# Editing a minibinder against a DUF6252 family protein

Target, a DUF6252 family protein from Aureivirga (possibly a single domain of it): MRKLLLAIFVFASLVSCEDPVEGVGEDSTYLDEYFNTDDPNDNTPVFQVNKDDSTWTGVAFNFEKEEGKITINATRGEETLKLVVNANGAGNFPLLITDPDDLDNTFGAIFTNQNGIVYTSTSGNNYIVIDLLDTENNIINGEFELNLVNTENADDVIVWTNGKFKNVSQVTAE

Starting binder, 80 residues: QSEEERARLSLLEEKIEERGYSKKEVYWLMYQIDEIIEEYAGTIDFDEKVKAIDEVIKENPDASANVLNNKIYFAVEALQ

Computed backbone of the complex, before any changes:
Amino acid sequence: MRKLLLAIFVFASLVSCEDPVEGVGEDSTYLDEYFNTDDPNDNTPVFQVNKDDSTWTGVAFNFEKEEGKITINATRGEETLKLVVNANGAGNFPLLITDPDDLDNTFGAIFTNQNGIVYTSTSGNNYIVIDLLDTENNIINGEFELNLVNTENADDVIVWTNGKFKNVSQVTAE
Amino acid sequence: QSEEERARLSLLEEKIEERGYSKKEVYWLMYQIDEIIEEYAGTIDFDEKVKAIDEVIKENPDASANVLNNKIYFAVEALQ
């Protein structure tokens, strides 16, 4: 309720130019369209994906880069998603787990839920498309889809579709 | 949110607006701050969260919107 009121007020200010925003008073669907734009001048950071039938939006997200390895991190509350890519730049890459017995040193995707249950990309459709790795501005853009399986229960699977991230900044050491 | 709480969020917004972010970036940052505050409703006091956020803003005058958001998120998380 509070987020909806804040979003409506500020959003109306931002789009008062030509076309008033439809659905004033609507919830996250309205905000998703506002932030999920093809506008090349929109530099708003985003990390968003459909987690089964619900939208999962990262609240904090970043990437790390070293030779042959790009790691993208997203956090929402106690939930974390990590995408570890065998890559140095733009391209299409698999995200199937490569070392299920050593998750600290694997490529692939790893999700930990609010109860500490770990899901990994051990089977199914797991890939990432890196559209841009901008080393001058230290940002990464891309898309992904995942099939993540509970490491302790193979029947417990989360399907992630329409994954996207845009203007994600590199972690800065403090 | 009480009238006092809204006033405190408006003060944070003013400080963020002084950083040279675009209008969309200010909106996005305030949306993220509201999410972060709500996520810990009932666990961490509103005043403690706002103080932590205010300090992060002060300490990071040159951060990008995404970097500032990440620092805010983890500063509030650390309060629990």

The starting binder meets the target mainly through helices 2 and 4. Helix 2 lies against the target's Leu31, Tyr34, Phe35 and Pro45 and forms salt bridges with its Asp42 and Arg76. Helix 4 hydrogen-bonds to the target's backbone at Val59, Phe61, Gly77 and Ser169.

All structures and binding changes here come from a computational model, and none is measured. Each step edits the template, meaning the best design so far.

## Step 1: Lys23→Glu, Gln32→Leu, Glu35→Trp

Are these helix 2 edits bad news for binding?

Prediction: Yes, binding weakens, and the template stays.

In the template, Lys23 rests on the target's Leu14, Gln32 hydrogen-bonds to its Val59 backbone, and Glu35 pairs with its Arg76. The variant has no reliable placement. Leucine cannot make that hydrogen bond, nor tryptophan that salt bridge, but no single edit can be blamed.

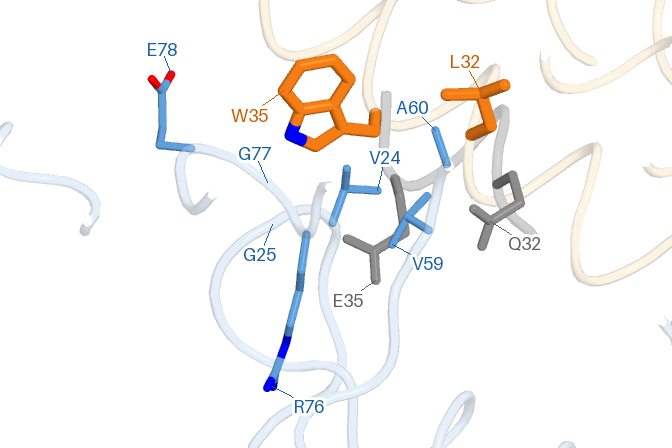
Glu35→Trp and Gln32→Leu near the target's Val59 and Arg76, with old side chains gray, new ones orange and target residues blue. Dashes in these pictures mark polar contacts in a single prediction; the text goes by what most predictions agree on, which may be fewer bonds.

## Step 2: Glu5→Leu, Asn66→Asp, Tyr73→Arg

Do these edits strengthen binding?

Prediction: No, it gets weaker, so they are dropped.

Glu5, in helix 1, has no steady contact. In helix 4, Asn66 bonds to the target's Phe61 and Ser169 backbone, while Tyr73 covers its Val59, Ala60 and Thr75 and bonds to its Gly77. The variant's position is uncertain. Charging these two closely packed positions may be costly, though neither edit is isolated.

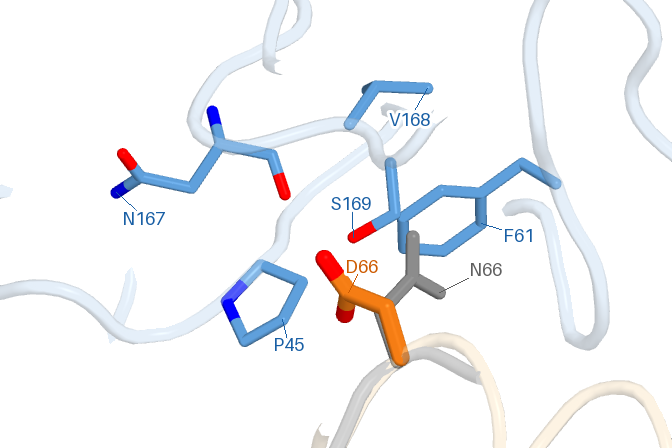
Asn66→Asp, laid onto the earlier pose, beside the target's Pro45, Phe61 and Ser169.

## Step 3: Lys71→Asp

Does the binder bind better with this charge reversal in helix 4?

Prediction: Yes, far better. This becomes the template.

Neither side chain holds a steady contact with the target. The binder shifts, and its Lys24 stops packing against the target's Tyr34. The contacts do not explain the gain.

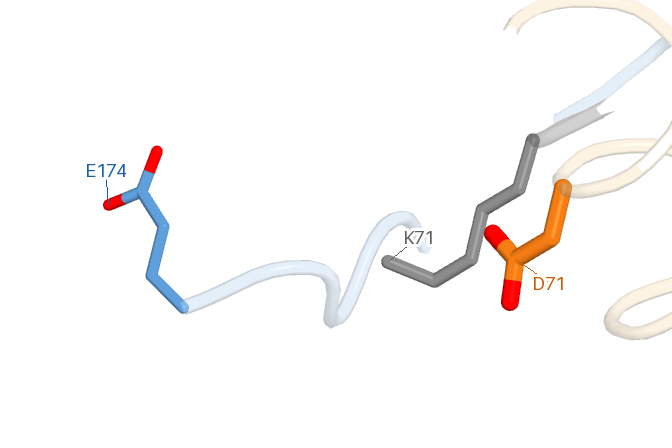
Lys71→Asp, shown with the target's Glu174.

## Step 4: Ser64→Asn

Is this edit, in the loop before helix 4, bad news for binding?

Prediction: No, it is good news, and Asn64 is kept.

Serine only grazes the target's Ser169, whereas asparagine hydrogen-bonds to it, probably helped by its longer reach. The pose also adjusts, bringing the binder's Tyr27 against the target's Phe35.

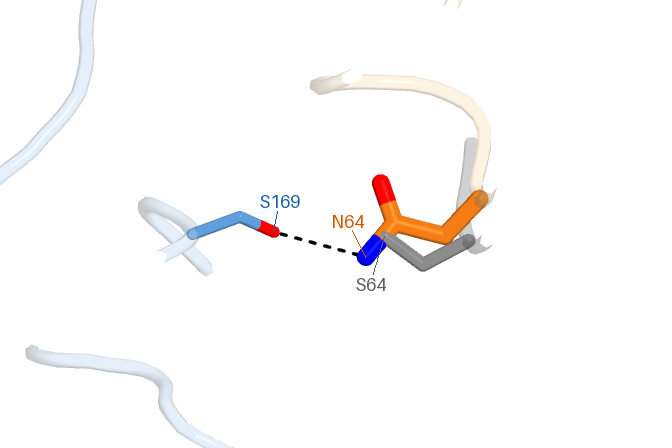
Ser64→Asn beside the target's Ser169.

## Step 5: Lys24→Ile

Does this helix 2 edit strengthen binding?

Prediction: No, it becomes far weaker. Lys24 stays.

Lysine forms a salt bridge with the target's Asp42. Isoleucine is shorter and uncharged, and the model no longer settles on a pose, which suggests that the charge pair helps position helix 2.

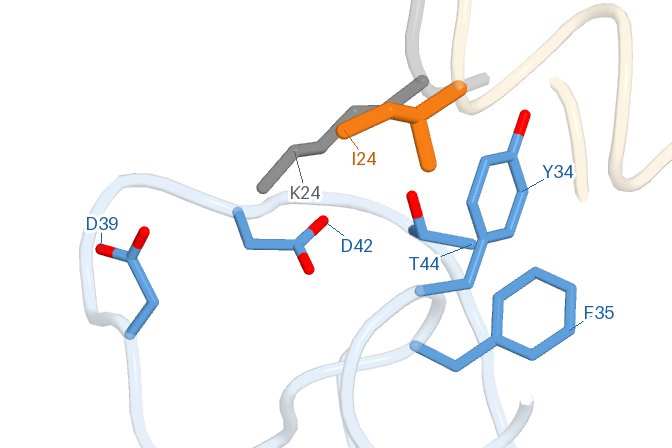
Lys24→Ile near the target's Tyr34 and Asp42.

## Step 6: Asn66→Thr

Does the binder bind better with threonine at this helix 4 position?

Prediction: No, far worse. The template is unchanged.

Asn66 nestles among the target's Pro45, Phe61 and Ser169, bonding to the backbone of the last two. With threonine, no trustworthy pose emerges. An amide can donate and accept hydrogen bonds, and a shorter, branched side chain probably cannot bridge the same partners.

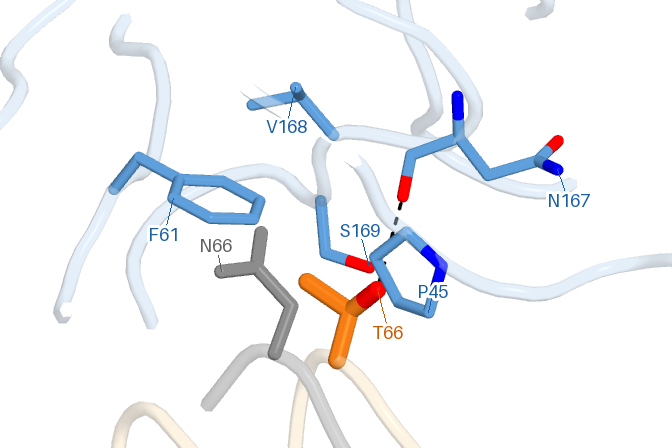
Asn66→Thr among the target's Pro45, Phe61 and Ser169.

## Step 7: Glu13→Gln

Is removing this helix 1 charge bad news for binding?

Prediction: Neither good nor bad, and Glu13 stays.

Glutamate merely brushes the target's Phe9, and glutamine has no lasting contact. The binder shifts and its Tyr31 leaves the target's Leu31. Position 13 appears peripheral.

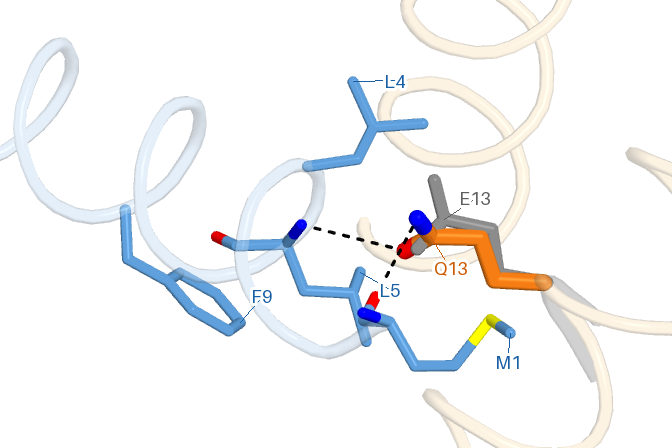
Glu13→Gln near the target's Leu4, Leu5 and Phe9.

## Step 8: Glu35→Asp

Does shortening this helix 2 side chain strengthen binding?

Prediction: No, it weakens, so Glu35 remains.

In the template, glutamate pairs with the target's Arg2 and Arg76. Aspartate keeps only Arg76, in a shifted pose. The charge is unchanged, so reach probably matters, although aspartate is also less comfortable in a helix.

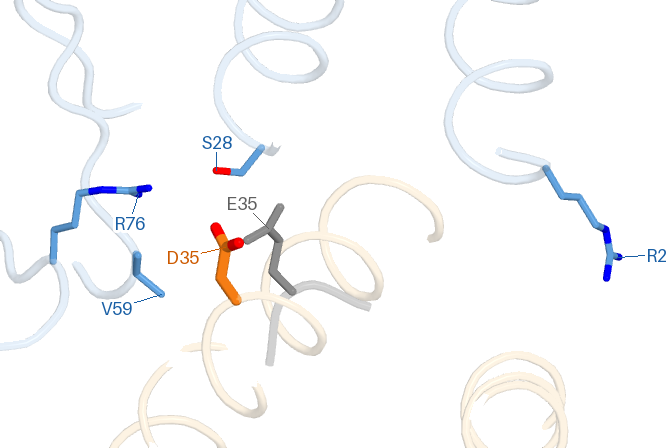
Glu35→Asp with the target's Arg2 and Arg76.

## Step 9: Asn70→Lys

Does the binder bind better with this helix 4 edit?

Prediction: No, far worse, and the edit is discarded.

Asn70 hydrogen-bonds to the target's Phe61 backbone. The lysine variant cannot be placed with confidence. A long, charged side chain seems a poor substitute for a compact amide so near the strand.

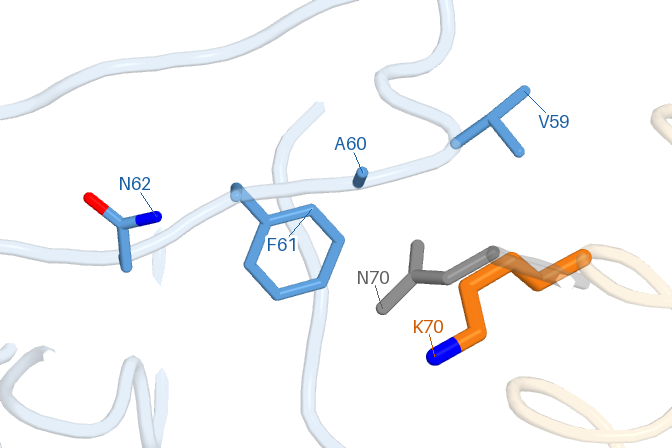
Asn70→Lys beside the target's Ala60, Phe61 and Asn62.

## Step 10: Tyr27→Val, Tyr31→His, Asn66→His

Are these edits to helices 2 and 4 bad news for binding?

Prediction: Yes, very bad news. The template stands.

Tyr27 lies against the target's Val10, Leu31, Tyr34 and Phe35, and Tyr31 against its Leu31. Asn66 makes the backbone bonds described above. The variant has no dependable pose. Given step 6, losing Asn66 could be enough, but the edits are not separated here.

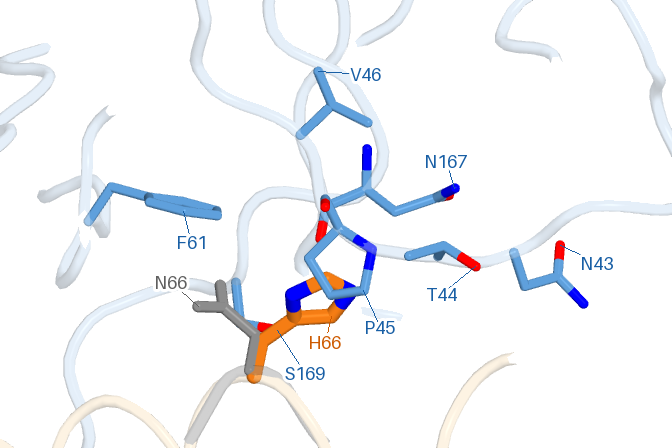
Asn66→His, laid onto the earlier pose, near the target's Pro45, Phe61 and Ser169.

## Step 11: Asn66→Val

Does valine at this helix 4 position strengthen binding?

Prediction: No, it is far weaker. Asn66 stays.

Again the placement is unresolved. Valine offers a nonpolar surface but cannot replace the hydrogen bonds to the target's Phe61 and Ser169. Together with threonine's result, this points to a need for the amide's shape and bonding pattern.

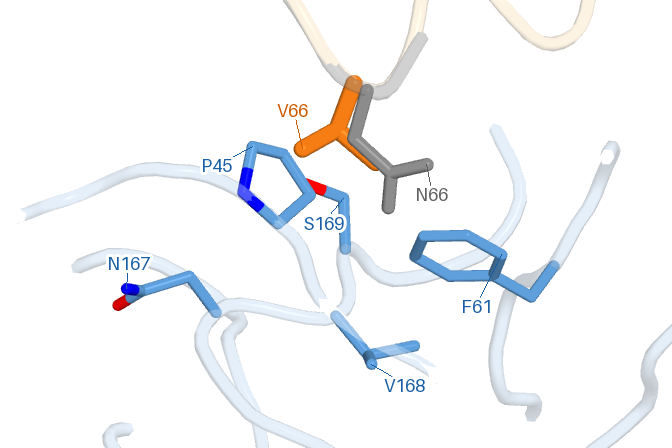
Asn66→Val, laid onto the earlier pose, with the target's Pro45, Phe61 and Ser169.

## Step 12: Glu39→Ile

Does the binder bind better with this helix 2 edit?

Prediction: Yes, better. Ile39 joins the template.

Glutamate makes only glancing contact with the target's Gly77. After a shift in pose, isoleucine packs against the target's Val59. Trading a little-used charge for a hydrophobic contact plausibly explains the gain.

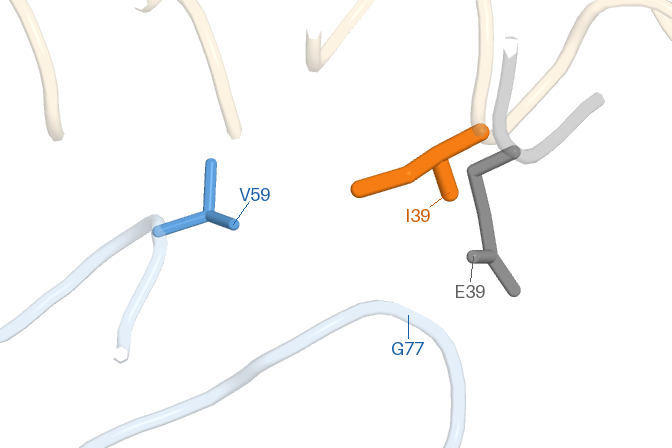
Glu39→Ile beside the target's Val59 and Gly77.

## Step 13: Glu25→Lys, Tyr27→Ile, Asp34→Gln

Are these helix 2 edits bad news for binding?

Prediction: Yes, binding weakens, and none is kept.

The pose moves. Lys25 leans on the target's Asn43, which glutamate only skimmed. Ile27 keeps tyrosine's contact with the target's Tyr34 but loses its Phe35. Position 34 trades a faint contact with the target's Leu6 for one with its Phe9. This step alone cannot assign the loss.

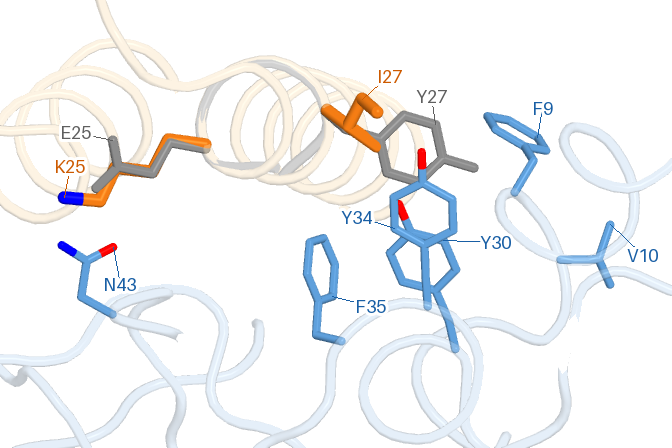
Tyr27→Ile and Glu25→Lys near the target's Tyr34, Phe35 and Asn43.

## Step 14: Tyr27→Phe

Does removing this helix 2 hydroxyl strengthen binding?

Prediction: No, it stays about the same. Tyr27 remains.

Both rings sit against the target's Tyr34 and Phe35, so the hydroxyl appears to add little.

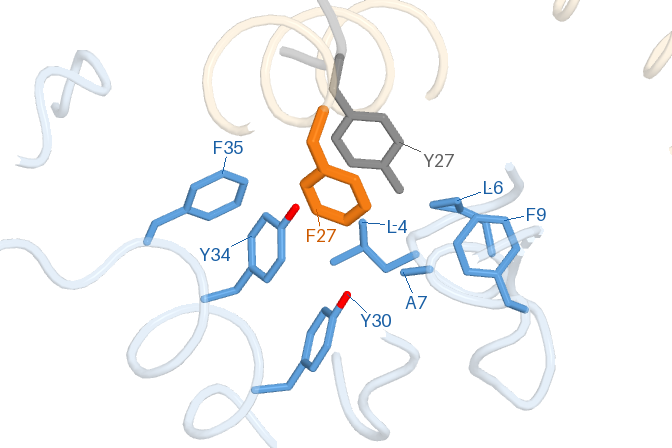
Tyr27→Phe with the target's Tyr34 and Phe35.

## Step 15: Lys24→Arg, Asp34→Pro, Asn70→Thr

Does the binder bind better with these edits?

Prediction: No, far worse. The template is retained.

Lys24 pairs with the target's Asp42, Asp34 lightly touches its Leu6, and Asn70 meets its Ala60 and bonds to its Phe61 backbone. The variant finds no convincing pose. Arginine preserves the charge, but proline may disrupt helix 2, and threonine removes an amide from helix 4. Any of the edits could contribute.

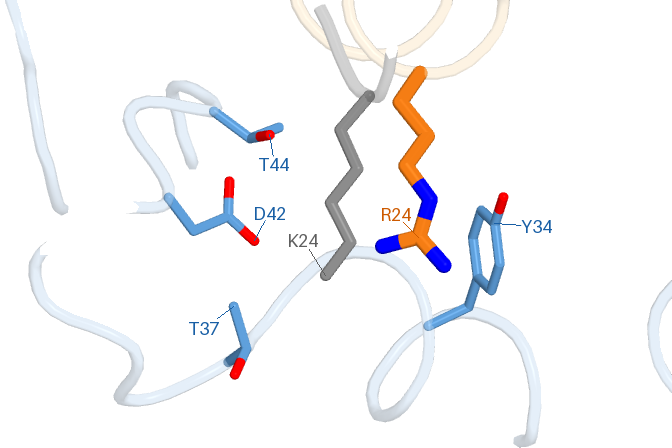
Lys24→Arg, laid onto the earlier pose, near the target's Tyr34 and Asp42.

## Step 16: Tyr27→Ile

Is this helix 2 edit, on its own, bad news for binding?

Prediction: Neither good nor bad, so the template keeps tyrosine.

In a shifted pose, isoleucine retains the target's Tyr34 and Phe35 and also reaches its Phe11. A ring seems unnecessary here, and the loss in step 13 probably comes from the other edits or the combination.

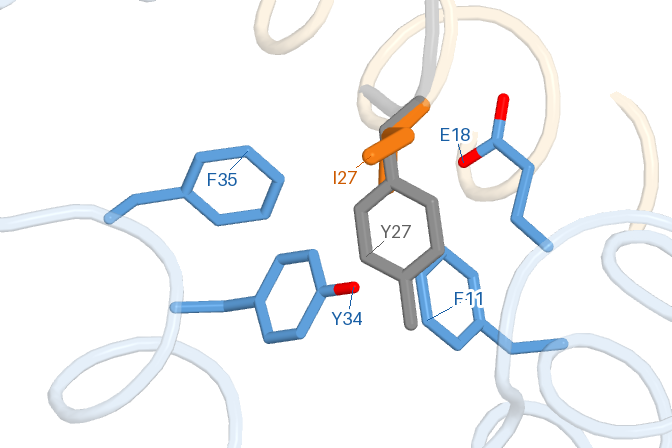
Tyr27→Ile, with the old binder laid onto the new pose, near the target's Phe11, Tyr34 and Phe35.

## Step 17: Glu25→Asn, Trp28→Phe, Val67→Gln

Do these edits strengthen binding?

Prediction: Yes, they strengthen it, and all are carried forward.

In helix 2, Asn25 turns a faint contact with the target's Asn43 into a hydrogen bond. Phe28 keeps tryptophan's packing on the target's Thr44, Pro45 and Phe61, but loses Phe35 and the bond to Pro45's backbone. In helix 4, Gln67 grazes the target's Ser169 and Thr172, as valine did, and now its Gln170.

Elsewhere, the binder's Gln32 gains a bond to the target's Gly58 backbone, its Ile39 reaches Gly77, and its Ala65 meets Pro45. The credit belongs to the edits as a group.

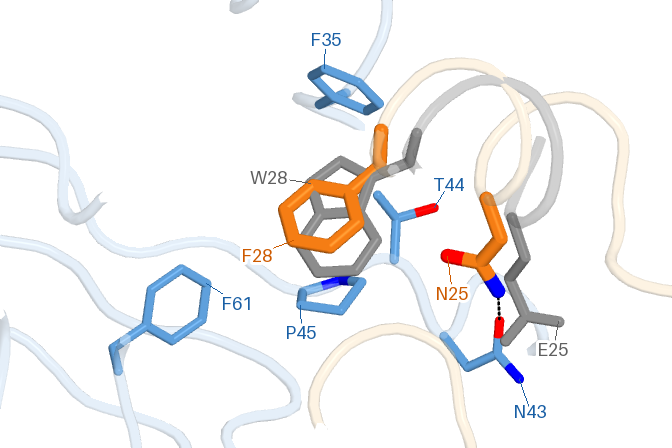
Trp28→Phe and Glu25→Asn with the target's Asn43, Thr44, Pro45 and Phe61.

## The resulting design

The best design overall comes from step 17: QSEEERARLSLLEEKIEERGYSKKNVYFLMYQIDEIIEIYAGTIDFDEKVKAIDEVIKENPDANANQLNNDIYFAVEALQ

It carries Glu25→Asn, Trp28→Phe, Glu39→Ile, Ser64→Asn, Val67→Gln and Lys71→Asp. Its interface is modelled with confidence, and it is predicted to bind far better than the starting binder.

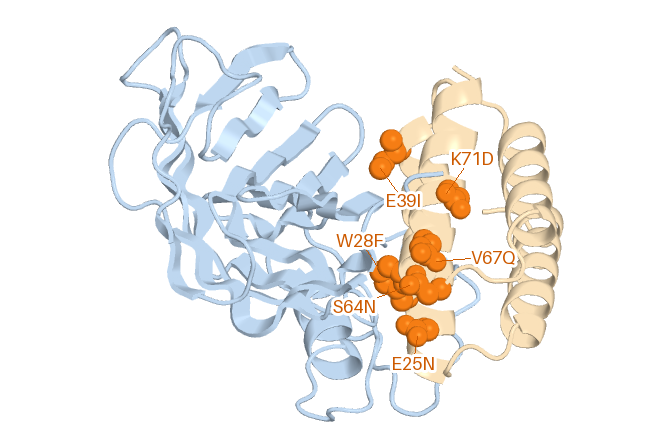
The final complex, with the target pale blue, the binder pale orange and side chains that differ from the start as orange spheres.

## What this target wants from a binder

The predictions favor compact amides facing the target's exposed backbone. The binder's Asn66 and Asn70 both bond to the target's Phe61, and Asn66 also to its Ser169. Gln32, Asn69 and Tyr73 add backbone bonds, though none is tested alone. At the rim, Asn64 reaches the target's Ser169.

They also favor long, charged side chains opposite the target's charges: Lys24 for its Asp42, and Glu35 for its Arg76. Hydrophobic packing completes the interface, with Ile36, Ile39 and Tyr73 around the target's Val59, and an aromatic ring at position 28 against its Pro45 and Phe61. Position 27, facing the target's Tyr34, accepts tyrosine, phenylalanine or isoleucine. Aspartate is favored over lysine at position 71, for reasons the contacts do not reveal.

The predictions argue against threonine or valine at binder position 66, lysine at 70, isoleucine at 24 and aspartate at 35.